Minibinder substitutions against OHCU decarboxylase

The binder covered a mostly helical surface of OHCU decarboxylase from Streptomyces canus, where small alanines lay among aromatic and polar side chains, with arginines toward one end. All structures and binding outcomes described here were computed rather than measured.

Target sequence: MGSPSSSTTRSGACSSTSPPDTSRAEQDRALCQAYAACYHWLEAGTPAHHGRGEYTIAQTAPAMGRPQVAAHHAPRYAELIAEHPDDFTDWDRAFATEVRARTAAATGTPDARELKARAQRLADRLADPHAREVVQDRLDRGPWFTREGQPDATGPTE

Starting binder, 68 residues: RLFFLFESKDSKKKYRLLVGYLAFQYVDYLANGLSEEEKEKMIERFKEEAKDNGLTDEEIEEIIKEFL

Backbone model:
Amino acid sequence: MGSPSSSTTRSGACSSTSPPDTSRAEQDRALCQAYAACYHWLEAGTPAHHGRGEYTIAQTAPAMGRPQVAAHHAPRYAELIAEHPDDFTDWDRAFATEVRARTAAATGTPDARELKARAQRLADRLADPHAREVVQDRLDRGPWFTREGQPDATGPTE
Amino acid sequence: RLFFLFESKDSKKKYRLLVGYLAFQYVDYLANGLSEEEKEKMIERFKEEAKDNGLTDEEIEEIIKEFL
């Protein structure tokens, strides 16, 4: 059955990798698992793990149709890095920038392309090839922009 | 009473850290519709990361079996 939005051709490229048969219950479960990951890392981890928990929520939420959740969590990773810079690595800085870029793209803010280019530069500078491959794999996966690669900077139209 | 609820702090800490990694990988798998081959590659990278964090092969396999 159709989505709650009746303007069907608008931003139909939300995620080509989101399975069309993924139920609302499965989407809710995935988001709950992202919050559970964050919670476990809050209980046992370092500030770096706390930031990665925020990342997990922020990268999952747009894929599950909730980009506004990502807008809340993506900045928290950058905040933790600023507060505890010696607890984070360049890998964390690349991912924090990637998820801010992805959040900006999903919510249509105008700095998404600059943030993505910055995340790519941070990834290219990673010395560990395994770390670079992991970040590059994320950067290569969509969705990034509405079909034409243009973030909409006119603010909310919904 | 008759069961042991003993959990070492190290074991509980390792469990929480690795569940976070697995949950991240699993939601990534769900969000991207990855194939079984791609899932296996992710599991191998998870195993390498878990070993680098000091887990034994037995601990790693138990977490994977329980979560996936």

The binder's second helix made the main contacts. Its Arg16 hydrogen-bonded to target His40, its Ala23 and Val27 rested against target Ala37 and Ala30 respectively, and its Asp28 formed a salt bridge with target Arg138. Each variant was built from, and compared with, the best design so far, called the incumbent.

The first variant changed Phe24 to Leu and Leu30 to Val, and the predicted effect on binding was about nil. Phe24 had lain against target Tyr55 and Thr56, while Leu30 had only grazed the target. Both replacements were smaller hydrophobes, but the variant could not be placed reliably, leaving their contacts unknown. The starting design remained the incumbent.

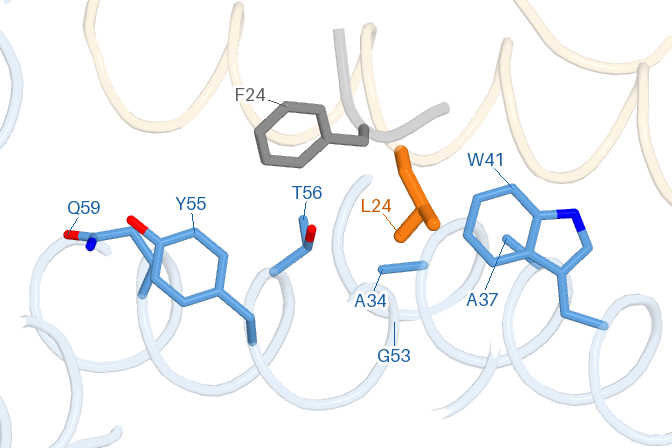
Phe24 to Leu near target Trp41, Tyr55 and Thr56, with the old side chain gray, the new one orange and target residues blue. Here and below, any dashes link polar atoms that lie close in one sampled model; only those that persist from model to model count as bonds in the text.

With Leu17 to Ile and Leu34 to Phe, the binder kept roughly its predicted affinity. Ile17 preserved a backbone hydrogen bond to target Trp41 and contact with His49, but lost Ala44. In the loop after the second helix, Phe34 leaned on target Arg141, which leucine had hardly reached. The pose shifted, and gain and loss may have cancelled. Neither substitution was kept.

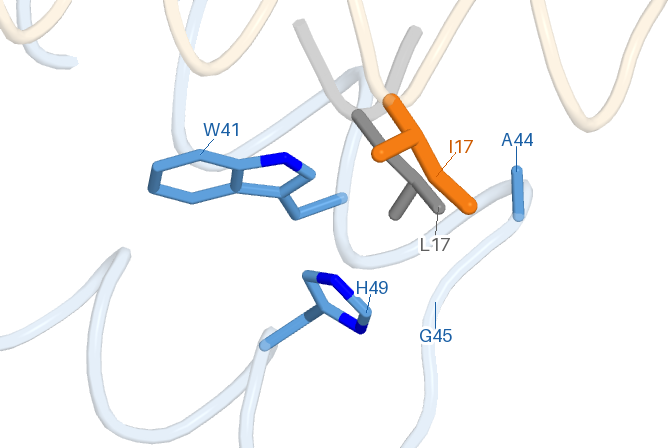
Leu17 to Ile beside target Trp41, Ala44 and His49.

The variant carrying Leu17 to Tyr and Leu34 to Ser was predicted to bind less tightly than the incumbent. No dependable pose emerged. Tyrosine may have been too bulky for the space leucine filled between target Ala44 and His49, although the serine could also have contributed.

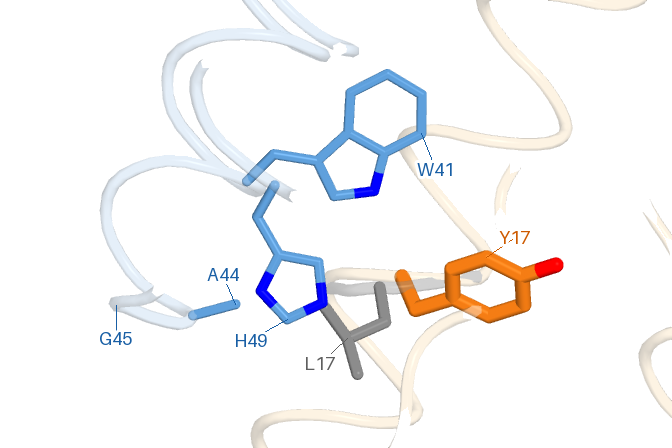
Leu17 to Tyr beside target Trp41, Ala44 and His49.

After Gly20 to Leu and Asp28 to Asn, the modelled interface was plausibly less stable, and its geometry was uncertain. Gly20 had sat close to target Ala37 and Trp41, perhaps leaving too little room for leucine. Asparagine also lacked the charge that had paired Asp28 with target Arg138.

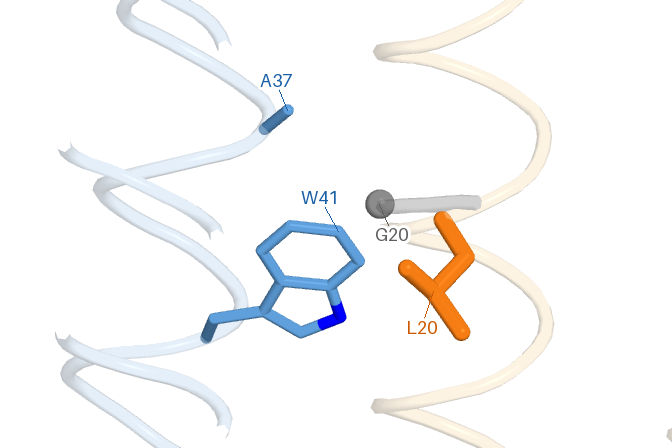
Gly20 to Leu, overlaid on the earlier design's pose, near target Ala37 and Trp41.

For Val19 to Pro with Tyr26 to Gly, the prediction was a loss of binding, with no trustworthy pose. Val19 had touched target His40, and Tyr26 target Gln33. Proline interrupts a helix's backbone hydrogen bonds and glycine makes it more flexible, so either could have unsettled the main binding helix.

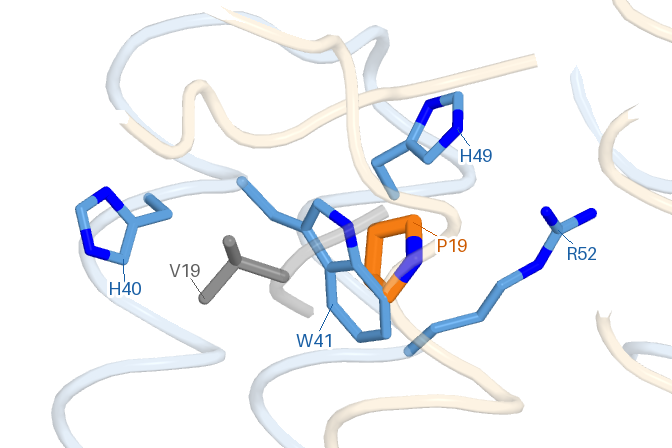
Val19 to Pro, overlaid on the earlier design's pose, with target His40 and Trp41.

The variant with Phe24 to Gln and Asp28 to Met gained predicted affinity. Gln24 gave up target Tyr55 but lay against Trp41 and hydrogen-bonded to Thr56, whose hydroxyl a phenyl ring could not satisfy that way. Met28 traded the salt bridge for contact with target Gln59, so that charge pair was apparently dispensable in this combination. Both substitutions entered the new incumbent.

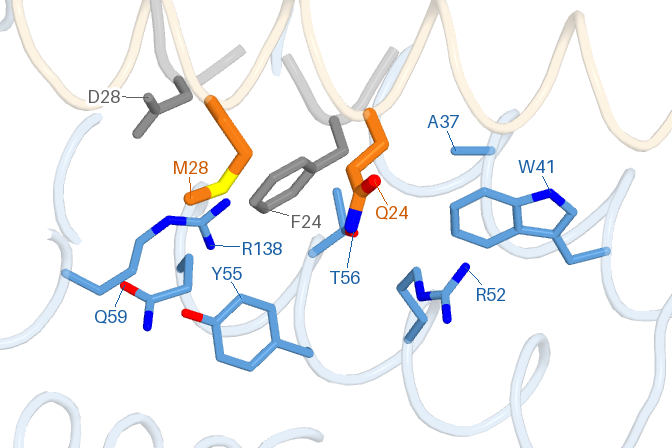
Phe24 to Gln and Asp28 to Met among target Trp41, Thr56, Gln59 and Arg138.

Leu17 to Ile together with Leu30 to Asp was expected to bind less tightly than this incumbent. Ile17 retained leucine's contacts, whereas Asp30 lost light contact with target Ala30, Gln33 and Met64. The pose shifted, bringing binder Tyr21 against target Trp41 and His49 but breaking a backbone hydrogen bond between binder Phe67 and target Gln33. Since Ile17 had been tolerated in an earlier pairing, the charge near a partly nonpolar patch was the likelier cause.

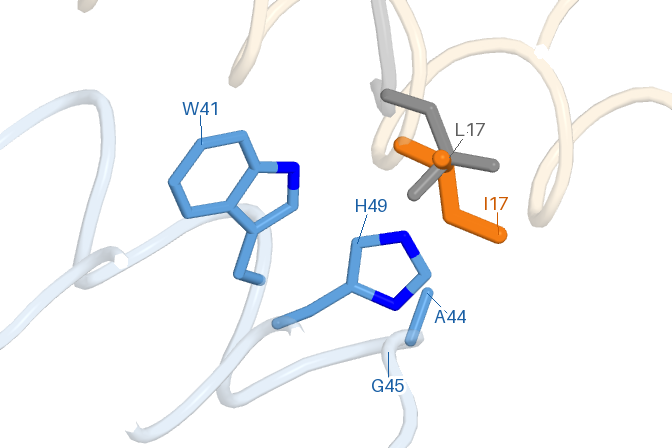
Leu17 to Ile with target Trp41, Ala44 and His49.

Following Tyr21 to Gln and Ala31 to Lys, the interface was plausibly less stable in the prediction. Position 21 brushed target Trp41 both before and after. Ala31 had sat near target Thr60, Ala63 and Met64, while the longer lysine brought a positive charge close to target Arg102, suggesting repulsion.

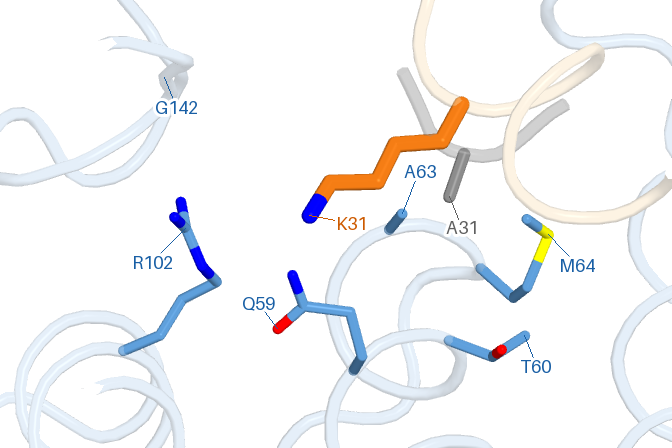
Ala31 to Lys near target Thr60, Ala63, Met64 and Arg102.

The computed verdict on Gly20 to Ala with Leu68 to Val was a large gain in binding. The added methyl group settled against target Ala37 and Trp41, probably filling a small gap while steadying the helix. Position 68 had no lasting target contact in either form, making alanine the likelier contributor, though it was not tested alone. Binder Glu66 gained a backbone hydrogen bond to target Arg29, while the bonds from binder Leu17 to target Trp41 and binder Gln24 to target Thr56 disappeared. This variant became the incumbent.

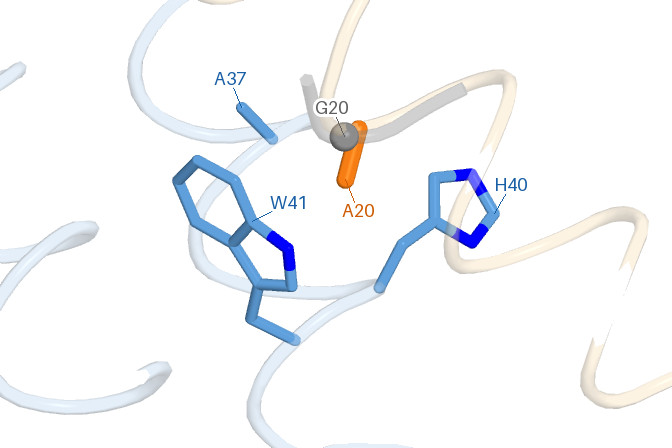
Gly20 to Ala beside target Ala37, His40 and Trp41.

With Leu17 to Asn and Ala20 to Ile, the binder lost much of its predicted affinity and had no reliable pose. Asparagine put a polar group where leucine had met target Ala44 and His49. Isoleucine, like leucine before it, may have overfilled the space at position 20.

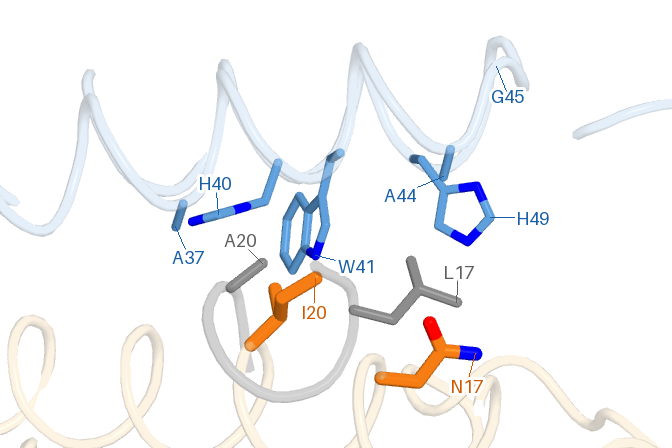
Leu17 to Asn and Ala20 to Ile near target Ala37, Trp41, Ala44 and His49.

The variant combining Ala23 to Met and Tyr26 to Phe was predicted to bind far less tightly than the incumbent. Met23 reached beyond target Ala37 to Gln33, Ala36 and His40, while Phe26 only skimmed Gln33. However, binder Glu66 and Phe67 lost their backbone hydrogen bonds to the target. Extra bulk may have made local contacts at the expense of the fit elsewhere.

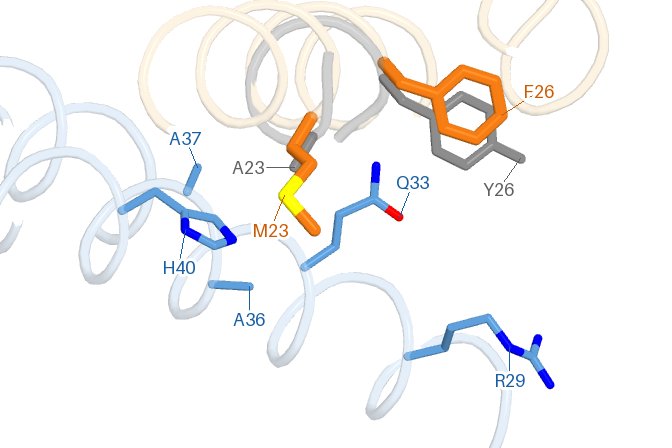
Ala23 to Met and Tyr26 to Phe near target Arg29, Gln33, Ala37 and His40.

After Ala23 to Gly and Met28 to Phe, the computed interface was plausibly much less stable. Gly23 no longer reached target Ala37, although Phe28 kept target Gln59 and added Arg138. Binder Val27, Asn32 and Glu66 also lost contacts. Removing the methyl may have left a gap and loosened the helix, but the phenylalanine's share was unresolved.

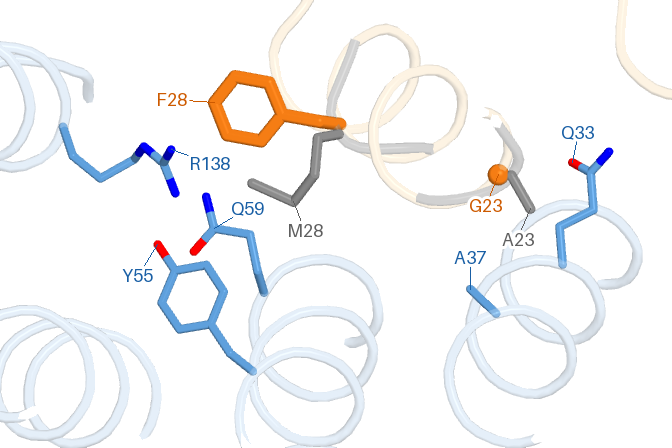
Ala23 to Gly and Met28 to Phe near target Ala37, Gln59 and Arg138.

Gln24 to Glu with Asn32 to Gln came out as a predicted loss of binding. Glu24 stayed against target Trp41 and Thr56 and added a salt bridge to Arg52, while position 32 moved from target Arg141 to Arg138. These contacts did not explain the loss, though partly burying a charge can cost more than its pairing repays.

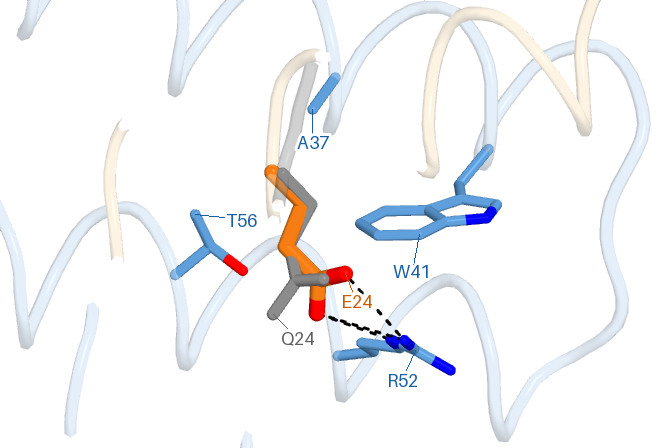
Gln24 to Glu among target Trp41, Arg52 and Thr56.

The variant with Arg1 to Gln and Leu34 to Asp gained affinity in the prediction. Asp34 formed a salt bridge with target Arg141, a natural pairing for a loop at the edge of the interface, and binder Met28 added contact with target Thr56. Position 1 had no persistent target contact, so the bridge was the more evident explanation. Both substitutions were carried into the new incumbent.

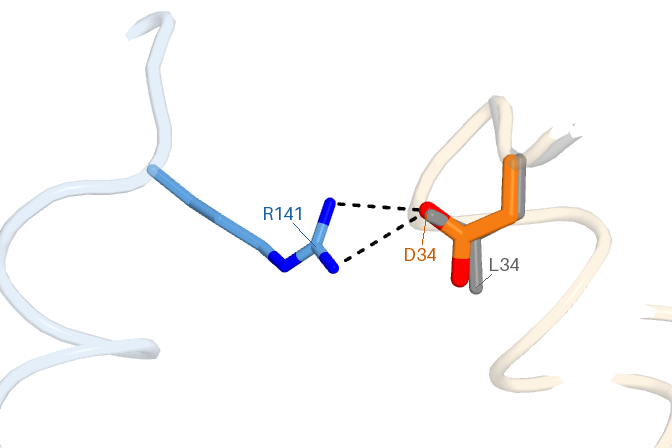
Leu34 to Asp beside target Arg141.

The binder bearing Val19 to Arg and Glu66 to Ala was expected to bind far less tightly than that incumbent. Arg19 lost valine's contact with target His40, and the pose shifted. Ala66 kept the hydrogen bond to target Arg29, which needed only backbone, but removing a negative charge near that arginine may also have mattered.

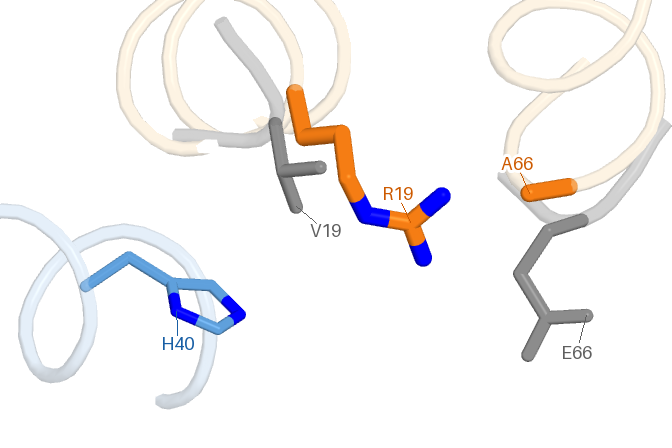
Val19 to Arg and Glu66 to Ala, with target His40.

With Tyr29 to Ser and Lys39 to Leu, the modelled interface was plausibly much less stable. Neither position held a steady target contact, yet the salt bridge from binder Asp34 to target Arg141 vanished. The effect was presumably indirect, perhaps through the second and third helices that flanked this loop.

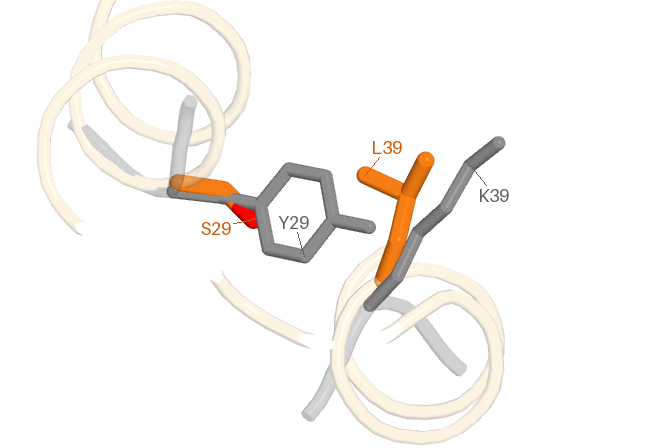
Tyr29 to Ser and Lys39 to Leu, with no target residue close enough to draw.

For Arg16 to His with Tyr26 to Val, the binding prediction was a loss. His16 reproduced arginine's hydrogen bond to target His40 and its contacts with Glu43 and Ala44, though it would carry little charge to attract the glutamate. Val26 no longer brushed target Arg29, and binder Glu66 and Phe67 lost their backbone bonds to the target.

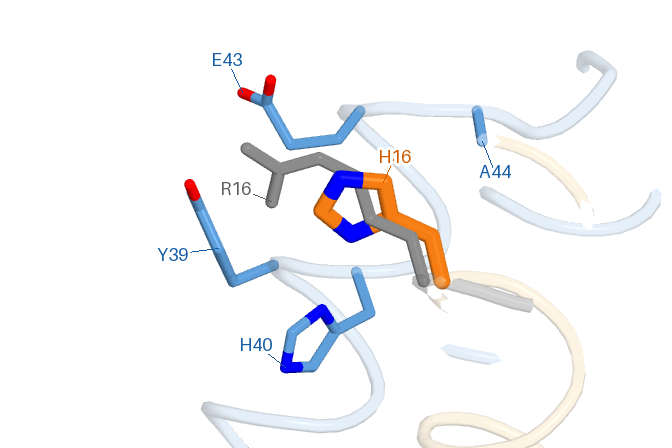
Arg16 to His beside target His40, Glu43 and Ala44.

The variant with Tyr15 to Leu and Tyr26 to Val lost predicted affinity. Position 15 made no steady target contact, and Val26 only grazed target Gln33. Contacts from binder Val19 and Met28 fell away, as did the Glu66 backbone bond. That bond had also gone with Phe26 and the earlier Val26, suggesting that tyrosine helped support this end of the interface.

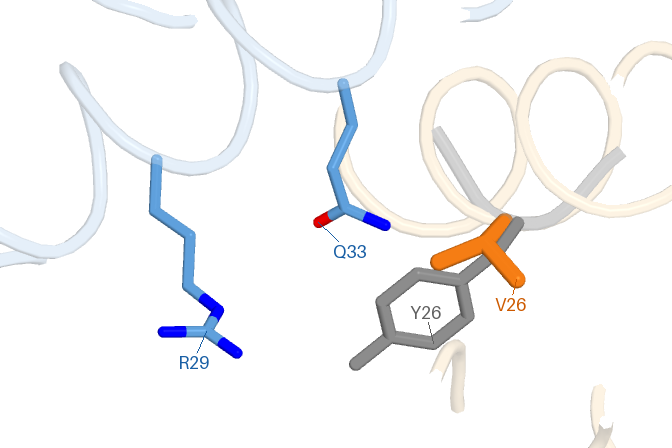
Tyr26 to Val near target Arg29 and Gln33.

Val19 to Arg combined with Tyr29 to Ser was predicted to bind far less tightly than the incumbent. Here Arg19 touched and hydrogen-bonded to target His40, while Ser29 remained clear of the target, so the contacts offered no explanation. Each substitution had already appeared in a large predicted loss, but neither had been tested alone.

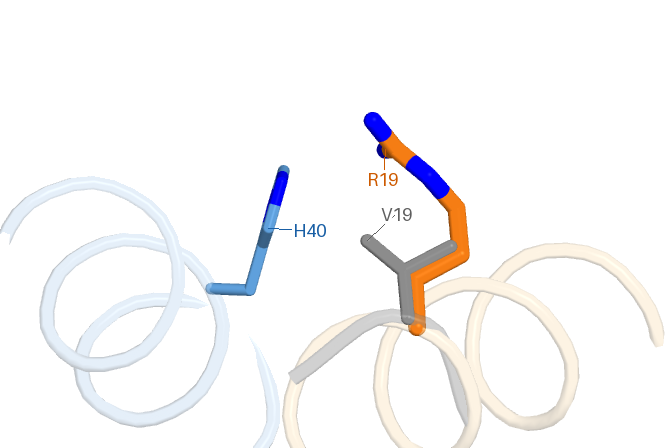
Val19 to Arg beside target His40.

The best design overall carried Arg1 to Gln, Gly20 to Ala, Phe24 to Gln, Asp28 to Met, Leu34 to Asp and Leu68 to Val. It was predicted to bind far better than the start, with a confidently modelled interface.

Final binder: QLFFLFESKDSKKKYRLLVAYLAQQYVMYLANGDSEEEKEKMIERFKEEAKDNGLTDEEIEEIIKEFV

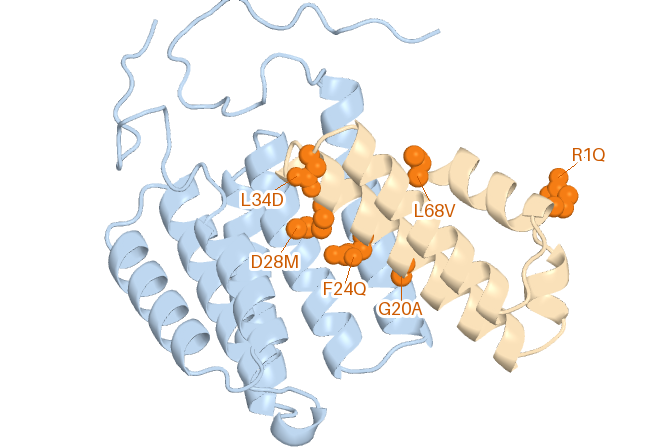
The final complex, with the target pale blue, the binder pale orange and side chains differing from the start as orange spheres.

The predictions favored a binder helix with small side chains facing target Ala37: alanine at binder position 20, which also met target Trp41, and alanine at 23. Around them they favored Arg16 and Val19 at target His40, leucine or perhaps isoleucine at 17 by target His49, and Val27 against target Ala30, Gln33 and Ala34. Uncharged Gln24 and flexible Met28 suited the region around target Thr56. At the margins, binder Asn32 hydrogen-bonded to target Arg138, acidic Asp34 paired with target Arg141, and the backbone at binder positions 66 and 67 held target Arg29 and Gln33.

Although substitutions were only tested in pairs, the predictions argued against bulky residues at binder positions 20 and 23, proline or glycine within the binding helix, and charges at 19, 24, 30 or 31. They also favored retaining binder Tyr26 and Tyr29, despite how little either touched the target.